# Fitting a minibinder to a Spirurina oligoribonuclease

This site on a probable oligoribonuclease from Spirurina poses a problem of mixed chemistry. Acidic side chains, which are costly to strip of water, lie near small polar groups and exposed hydrophobic ones, and a 91-residue helical minibinder has to accommodate them together.

Target sequence: MSACGSASRIIWIDCEMTGLVLAKSTLVEVACIITEGNLEVVAEGPDIVIHHPDYVLDRMSAWCKSTFTKNGLLDAIRSSKISMEAAEKEILSFLNKYTKKGQCCLAGNSVSVDRLFIDKYMPSVGQHLHYRTIDVSSIKEVVKRWYPEKYKQLPAKREAHLALSDIRESIEELKWYKQNVFI

Starting binder: GDEGLSPAERERKRRLRAQMRRILRERIAELLEEEGPINPAQEAYLKIFLADNLEVIDEVVDDPLPKSDAQAIALLLKYIDKFTRRFRALA

Predicted complex (target, then binder):
């Protein structure tokens, strides 16, 4: 357990939600991975599906329902025995093993949205994160503008999507920029 | 509703909805150009997504909790990014 205290480590989180309106929507899945600053994986953390009753799930849009039905998440939510509070505790326990409170940035694609939901539903996790973020979508926009020909070479990703695979895609995207663009 | 909103606030929300609809159209057009021909599963998935989008945009804009235009657009972009990844996985 050598990594507590390394401020260069990066906390990757991806959330699945029932919708976009913070007042009406909730977290259904949260996954995390910790990497070194050079993007080597330190630990793959939990991928937690949070239980919600049918009346919460029935209010989702047709697109959300279709998506979660197709990828198996809807059935996983119904069968899960994990509450929001238990999920928060488990994620925080994982983060504490590898990072110190307040030191490591949150990373992902468009990750400011994930931060809003984490701050609302998992405030102890939110308080564990550094206030700055590493948003791979911002790096993408820079690469598109400064290196458009290299950007065209970015491999397409076609894996089935759970939250953990979304994190791996984000890490692989940033690695690709590191290895191929920012030499 | 718009009850209790100033004329300036109503106009801001109207412009924000229009901007969000333009962003959605532009991002979907870019995605389809990049993907080329799409299969029937992708087509069906896109139709469901597009059918929901006007309502979803209105829900974000009409949320009584305060948010900046930038936050509303960030929510939309996250939604589009999630759709895009899943759309590509159907190829």
């Amino acid at each position: 357990m050598s990594a507590c205290g390394s401020a260069s480590r990066i906390i990757w989180i991806d959330c699945e939600m029932t919708g976009l309106v913070l007042a009406k929507s909730t977290l259904v899945e949260v996954a995390c991975i910790i990497t070194e600053g050079n993007l080597e994986v330190v630990a793959e953390g939990p991928d937690i599906v949070i239980h919600h009753p049918d009346y919460v799930l029935d209010r989702m849009s047709a697109w959300c329902k279709s998506t979660f039905t197709k990828n198996g998440l809807l059935d996983a939510i119904r069968s899960s025995k994990i509450s929001m509070e238990a999920a928060e505790k488990e994620i925080l326990s994982f983060l504490n093993k590898y990072t110190k409170k307040g030191q490591c940035c949150l990373a992902g694609n468009s990750v400011s949205v994930d931060r809003l939901f984490i701050d609302k539903y998992m405030p102890s996790v939110g308080q564990h994160l550094h206030y700055r973020t590493i948003d791979v979508s911002s790096i993408k926009e820079v690469v598109k503008r400064w290196y458009p020909e290299k950007y065209k070479q970015l491999p397409a990703k076609r894996e089935a999507h759970l939250a953990l695979s979304d994190i791996r895609e984000s890490i692989e995207e940033l690695k690709w920029y590191k290895q191929n663009v920012f030499i | 509703g718009d009850e209790g909103l100033s004329p300036a606030e109503r106009e801001r929300k109207r412009r924000l909805r229009a901007q969000m609809r333009r962003i959605l159209r532009e991002r979907i057009a870019e995605l389809l150009e990049e993907e080329g021909p799409i299969n029937p599963a992708q087509e069906a998935y896109l139709k469901i997504f597009l059918a929901d989008n006007l309502e979803v945009i209105d829900e974000v804009v009409d949320d009584p909790l305060p948010k900046s235009d930038a936050q509303a657009i960030a929510l939309l972009l996250k939604y589009i990014d999630k759709f895009t990844r899943r759309f590509r996985a159907l190829a």

All structures and outcomes here are computed predictions, plausible but never checked by measurement. Each mutant is compared with the baseline, the best design up to that point.

## 1. I48E

Swap in I48E and predicted binding stays about the same. On binder helix 2, Ile48 rests against target Ala62 and Trp63, whereas glutamate hydrogen-bonds to target Ser66 and pairs with Lys70. The polar gains may offset the lost packing. The baseline keeps Ile48.

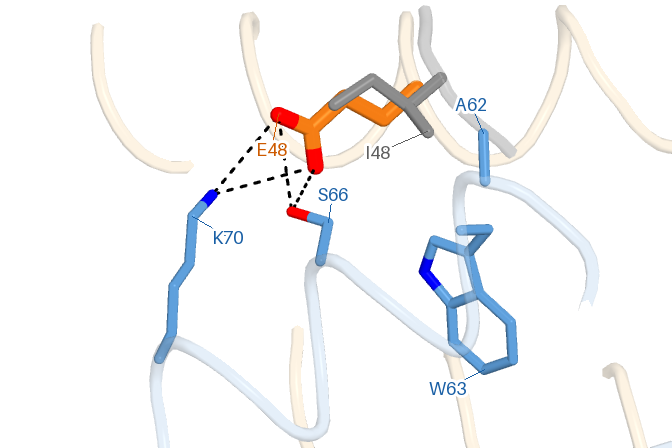
I48E, with the old side chain gray, the new one orange, and target Ala62, Trp63, Ser66 and Lys70 blue. These views use one predicted model apiece and draw its polar contacts as dashes; some don't hold up in repeat predictions, and the text doesn't count them.

## 2. D63L

Mutant D63L is modelled as a poorer binder and is dropped. This binder loop position lies against target Val21 with either side chain, so the extra hydrophobicity finds no new partner. Binder Arg86 also loses its packing against target His161, but it does so in the neutral I48E too, leaving the decline unexplained.

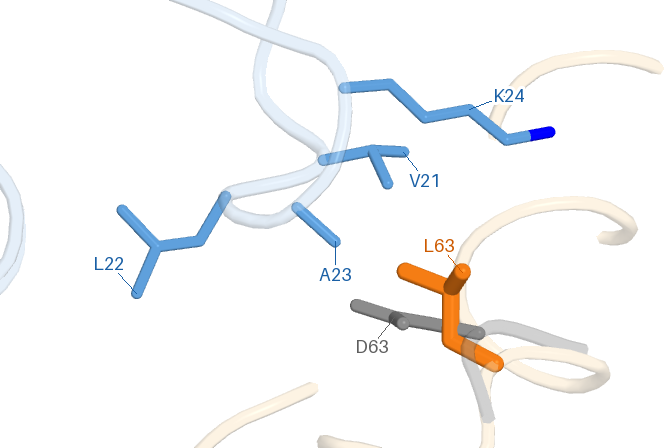
D63L beside target Val21, Leu22, Ala23 and Lys24.

## 3. K78S and A89G

With K78S and A89G, the binder is expected to associate far less readily, and neither is kept. On binder helix 3, Lys78 forms salt bridges with target Asp14 and Asp114 and bonds to the Asn109 backbone, while binder Ala89 only grazes the target. The mutant cannot be placed reliably. Losing the charge is a plausible cause, though glycine may also loosen the helix.

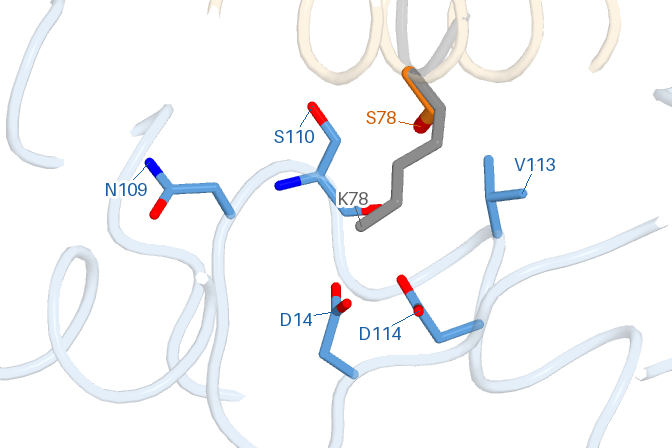
K78S overlaid on the baseline pose, with target Asp14, Asn109, Ser110, Val113 and Asp114.

## 4. K78E and F83Y

The computed call for K78E with F83Y is a large loss, so the baseline stands. Again no dependable pose emerges. Binder Glu78 would face the acids that lysine pairs with, while Tyr83 adds a hydroxyl to a helix 3 ring that meets target Trp63. Repulsion seems likely, but neither mutation is isolated.

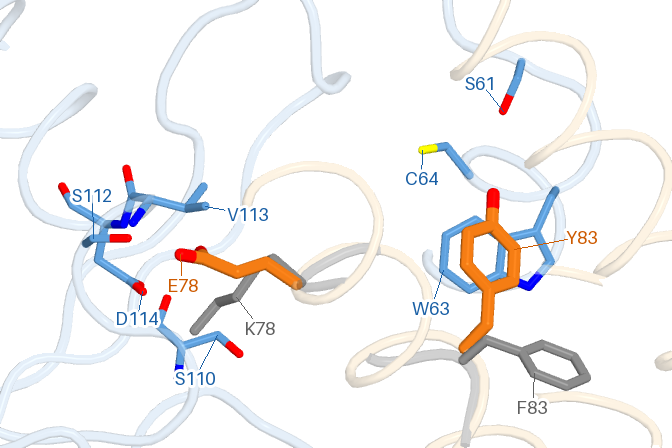
K78E and F83Y overlaid on the baseline pose, near target Trp63, Ser110, Val113 and Asp114.

## 5. V56S and D81E

Introduce V56S and D81E and the binder ends up stronger in prediction. On helix 2, Ser56 touches target Leu20 as valine does. On helix 3, Glu81 keeps aspartate's hydrogen bond to target Ser110, adds a bond to Ser137 and lies against Asn109. Longer reach may explain the gain, although Ser56 could contribute. Both mutations enter the baseline.

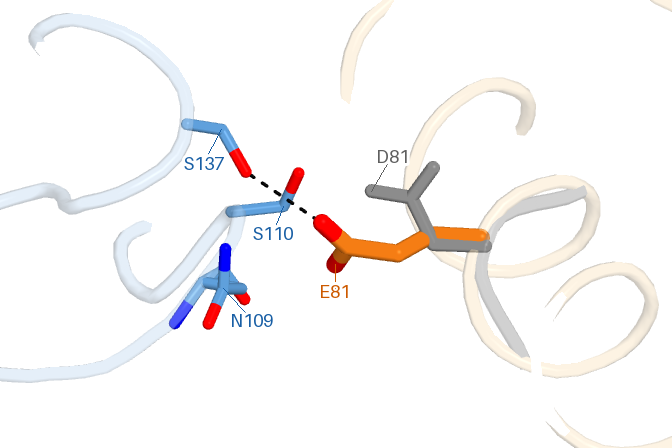
D81E with target Asn109, Ser110 and Ser137.

## 6. L75F

Mutant L75F behaves as a weaker binder in the model, so leucine stays. Binder Leu75, on helix 3, contacts target Val113, and phenylalanine additionally reaches Leu20, Leu22 and Leu116. However, binder Asp63 and Glu81 lose their packing against target Ala23 and Asn109, respectively. The ring may fit only by disturbing other contacts.

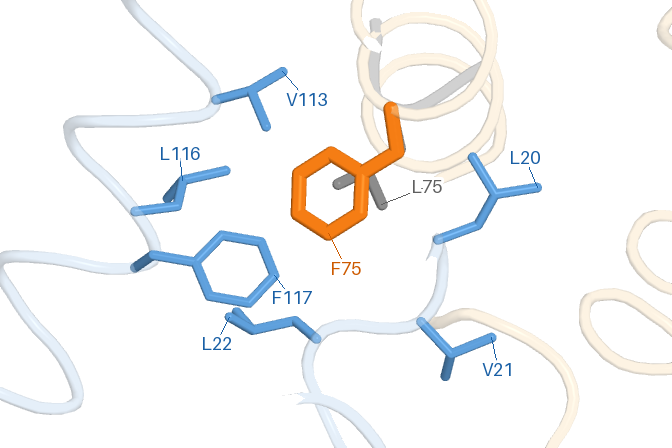
L75F among target Leu20, Leu22, Val113 and Leu116.

## 7. K82Q

The K82Q mutant is predicted to associate less readily and is set aside. From helix 3, binder Lys82 forms salt bridges with target Asp14, Glu16 and Asp166. Glutamine preserves only the hydrogen bond to the target Cys15 backbone, suggesting that this acidic cluster needs a positive charge as well as a donor.

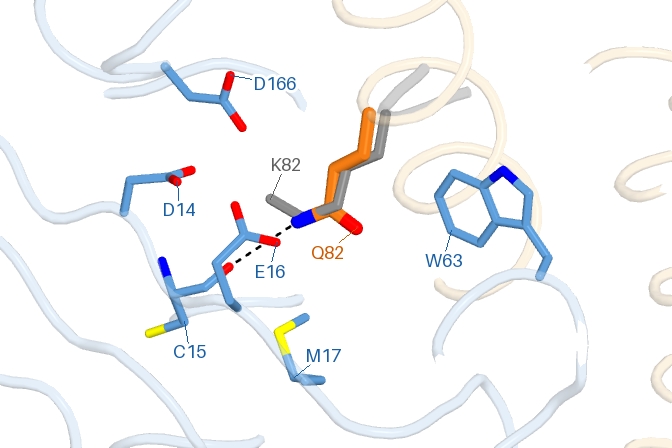
K82Q with target Asp14, Cys15, Glu16 and Asp166.

## 8. Y45D

The predicted binding call for Y45D is a gain, and it joins the baseline. Binder Tyr45, on helix 2, leans on target Trp63 and hydrogen-bonds to it and Thr67. Aspartate retains just the Trp63 bond. Elsewhere, binder Glu59 gains packing against target Val21, and binder Leu75 against target Phe117, so the smaller residue may let the helices settle better.

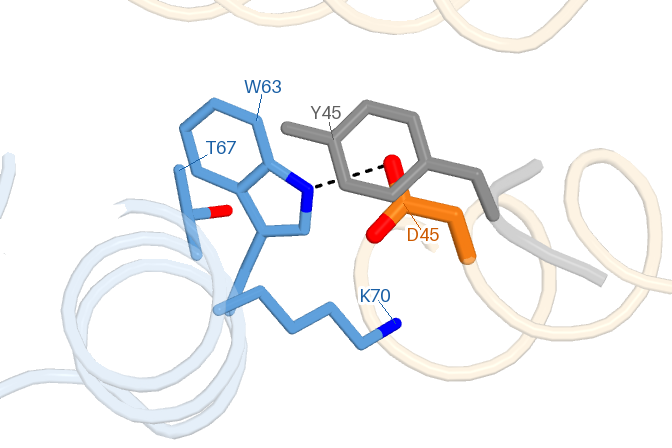
Y45D near target Trp63, Thr67 and Lys70.

## 9. L65E

Swap in L65E and modelled binding roughly matches the baseline. Like leucine, this binder loop glutamate touches target Leu22 and Ala23, and it adds a bond to the Ala23 backbone and a salt bridge with Lys120. The cost of desolvating a carboxylate may cancel these gains. Leu65 remains.

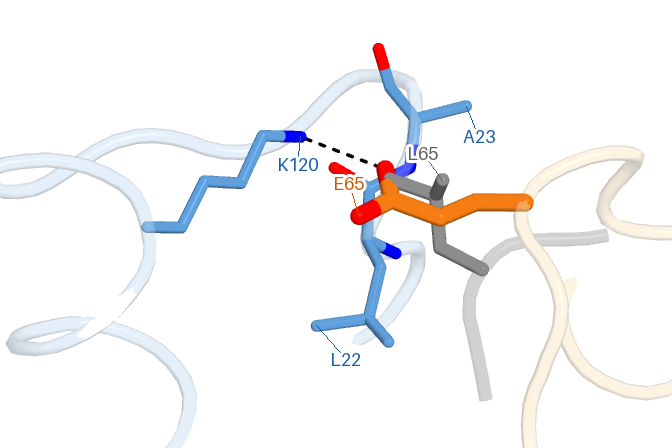
L65E with target Leu22, Ala23 and Lys120.

## 10. A89M

Mutant A89M is predicted to be a severely compromised binder and is discarded. In this baseline, binder Ala89 sits against target Ala160, whereas methionine merely brushes Arg158 and Glu159. Binder Asp63 also loses its bonds to the target backbone at Leu22 and Ala23. A longer side chain at the end of helix 3 may shift the whole binder.

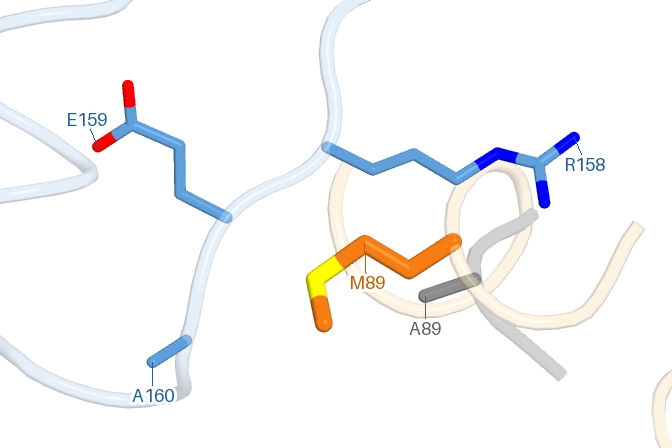
A89M beside target Arg158, Glu159 and Ala160.

## 11. A8S and I48E

With A8S and I48E, association is expected to be far poorer, and neither is retained. Binder position 8, on helix 1, has no lasting target contact before or after. Glu48 trades packing against target Ala62 and Trp63 for a Ser66 hydrogen bond, this time without the Lys70 salt bridge. Since I48E alone is neutral in the starting design, the loss could reflect Ser8, the changed baseline or the combination.

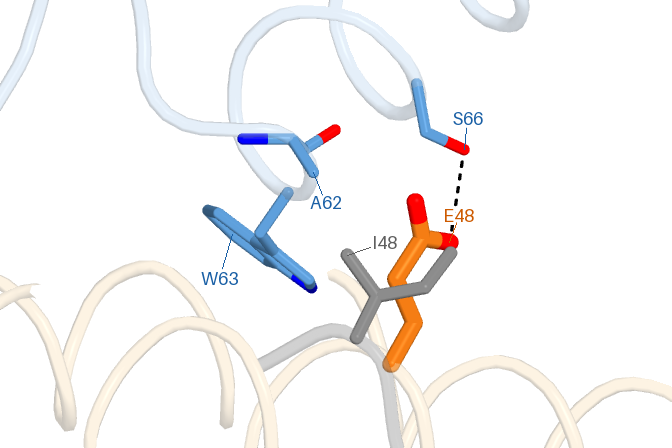
I48E with target Ala62, Trp63 and Ser66.

## 12. D52T and L75Y

The computed call for D52T with L75Y is a large loss, leaving the baseline unchanged. On binder helix 2, Thr52 lacks aspartate's hydrogen bonds to target Ser61 and the Ala62 backbone. Binder Tyr75 exchanges leucine's contact with target Phe117 for Leu20, Val113 and Leu116. Both the missing bonds and the aromatic bulk, which recalls L75F, may contribute.

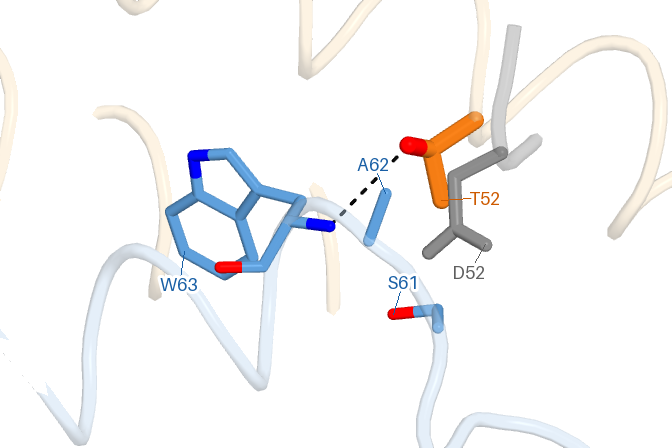
D52T against target Ser61, Ala62 and Trp63.

## 13. E59D

Put in E59D and predicted binding weakens, so glutamate stays. Binder Glu59, on helix 2, lies along target Val21 and pairs with Lys24. Aspartate carries the same charge but is a methylene shorter and scarcely meets either, which points to reach as the requirement.

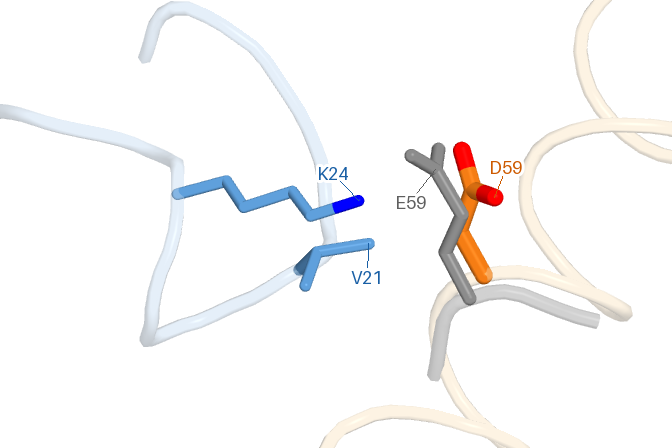
E59D with target Val21 and Lys24.

## 14. A89W

Mutant A89W is modelled as a weaker binder and is not kept. Tryptophan gives up alanine's contact with target Ala160 and finds no stable replacement, while binder Asp63 again loses its bonds to the target backbone. Bulk seems unwelcome here, though size alone cannot explain why methionine fares worse.

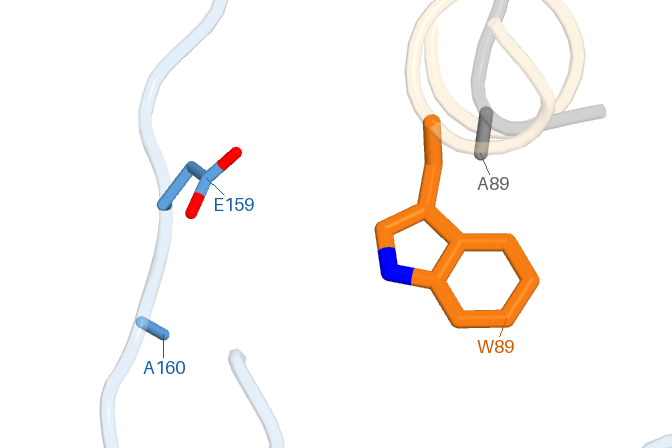
A89W near target Glu159 and Ala160.

## 15. R88Y

The R88Y mutant is expected to engage the target less readily, so arginine remains. Binder Arg88, late in helix 3, rests against target Arg158 and hydrogen-bonds to it through the binder backbone. Tyrosine hardly reaches Arg158. That close fit apparently outweighs any repulsion between the arginines.

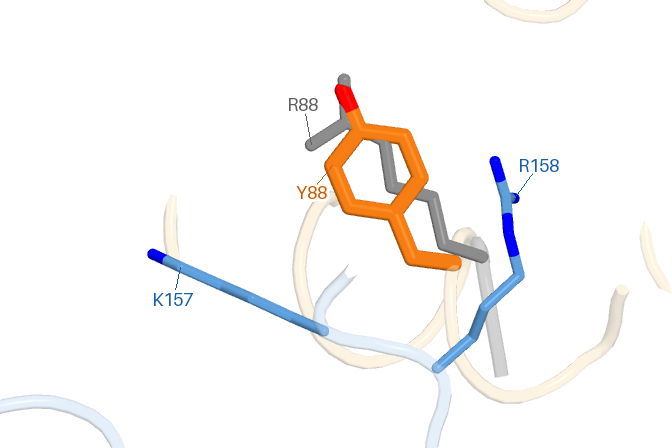
R88Y beside target Lys157 and Arg158.

## 16. N53A

The predicted call for N53A is a gain, and it is carried forward. Binder Asn53, on helix 2, only skims target Leu20, and alanine makes no persistent contact. Meanwhile, binder Ile48 gains packing against target Ser66, and binder Leu75 against target Leu20. The benefit is probably indirect, perhaps from alanine's greater preference for helices.

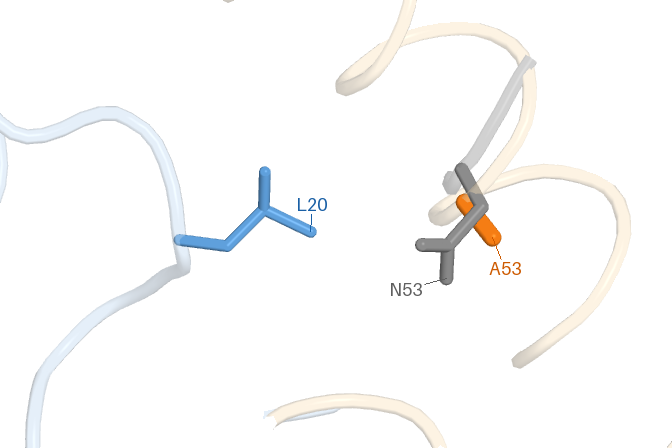
N53A near target Leu20.

## 17. E59S and E81Y

Swap in E59S and E81Y and computed binding ends up weaker, so both are dropped. Binder Ser59 still touches target Val21 but loses the Lys24 salt bridge. Binder Tyr81 hydrogen-bonds to target Asn109 instead of Ser110 and Ser137, and binder Arg85 loses its bonds to target Asn109 and Ser170. Either mutation could be responsible.

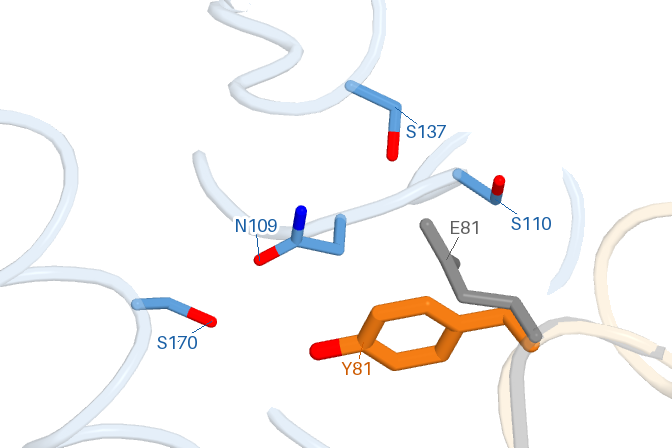
E81Y with target Asn109, Ser110, Ser137 and Ser170.

## The resulting design

The best design carries Y45D, N53A, V56S and D81E. It is predicted to bind far better than the start, with a confidently modelled interface.

Final binder: GDEGLSPAERERKRRLRAQMRRILRERIAELLEEEGPINPAQEADLKIFLADALESIDEVVDDPLPKSDAQAIALLLKYIEKFTRRFRALA

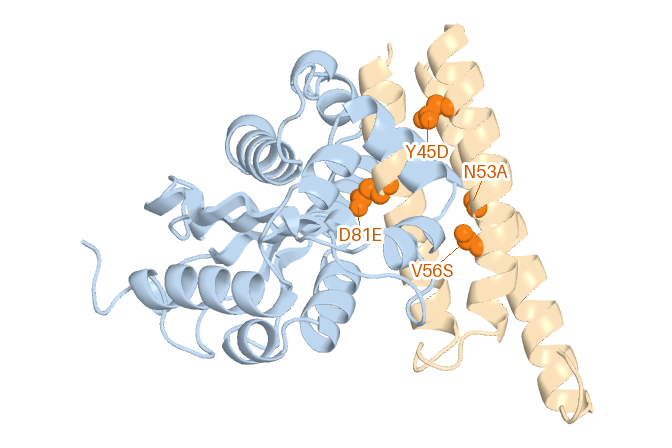
The final complex, with the target pale blue, the binder pale orange and side chains that differ from the start as orange spheres.

## What this target wants

The predictions favor positive charge along binder helix 3, where Lys78, Lys82, Arg85 and Arg86 meet target Asp14, Glu16, Asp114, Asp166 and Glu169. The evidence is most direct for Lys82. Long acidic side chains appear to suit binder position 59, which reaches target Lys24, and position 81, which reaches target Ser110 and Ser137.

Around target Trp63, the favored design combines hydrophobic binder residues Ile48, Phe49, Tyr79 and Phe83 with hydrogen bonds from Asp45 and Asp52. Elsewhere on the binder, the predictions prefer alanine at 53 and 89, aspartate at 63, leucine at 75 and arginine at 88. They argue against neutralizing Lys82, shortening Glu59, or adding bulk at 75 or 89, even where a larger side chain touches more of the target.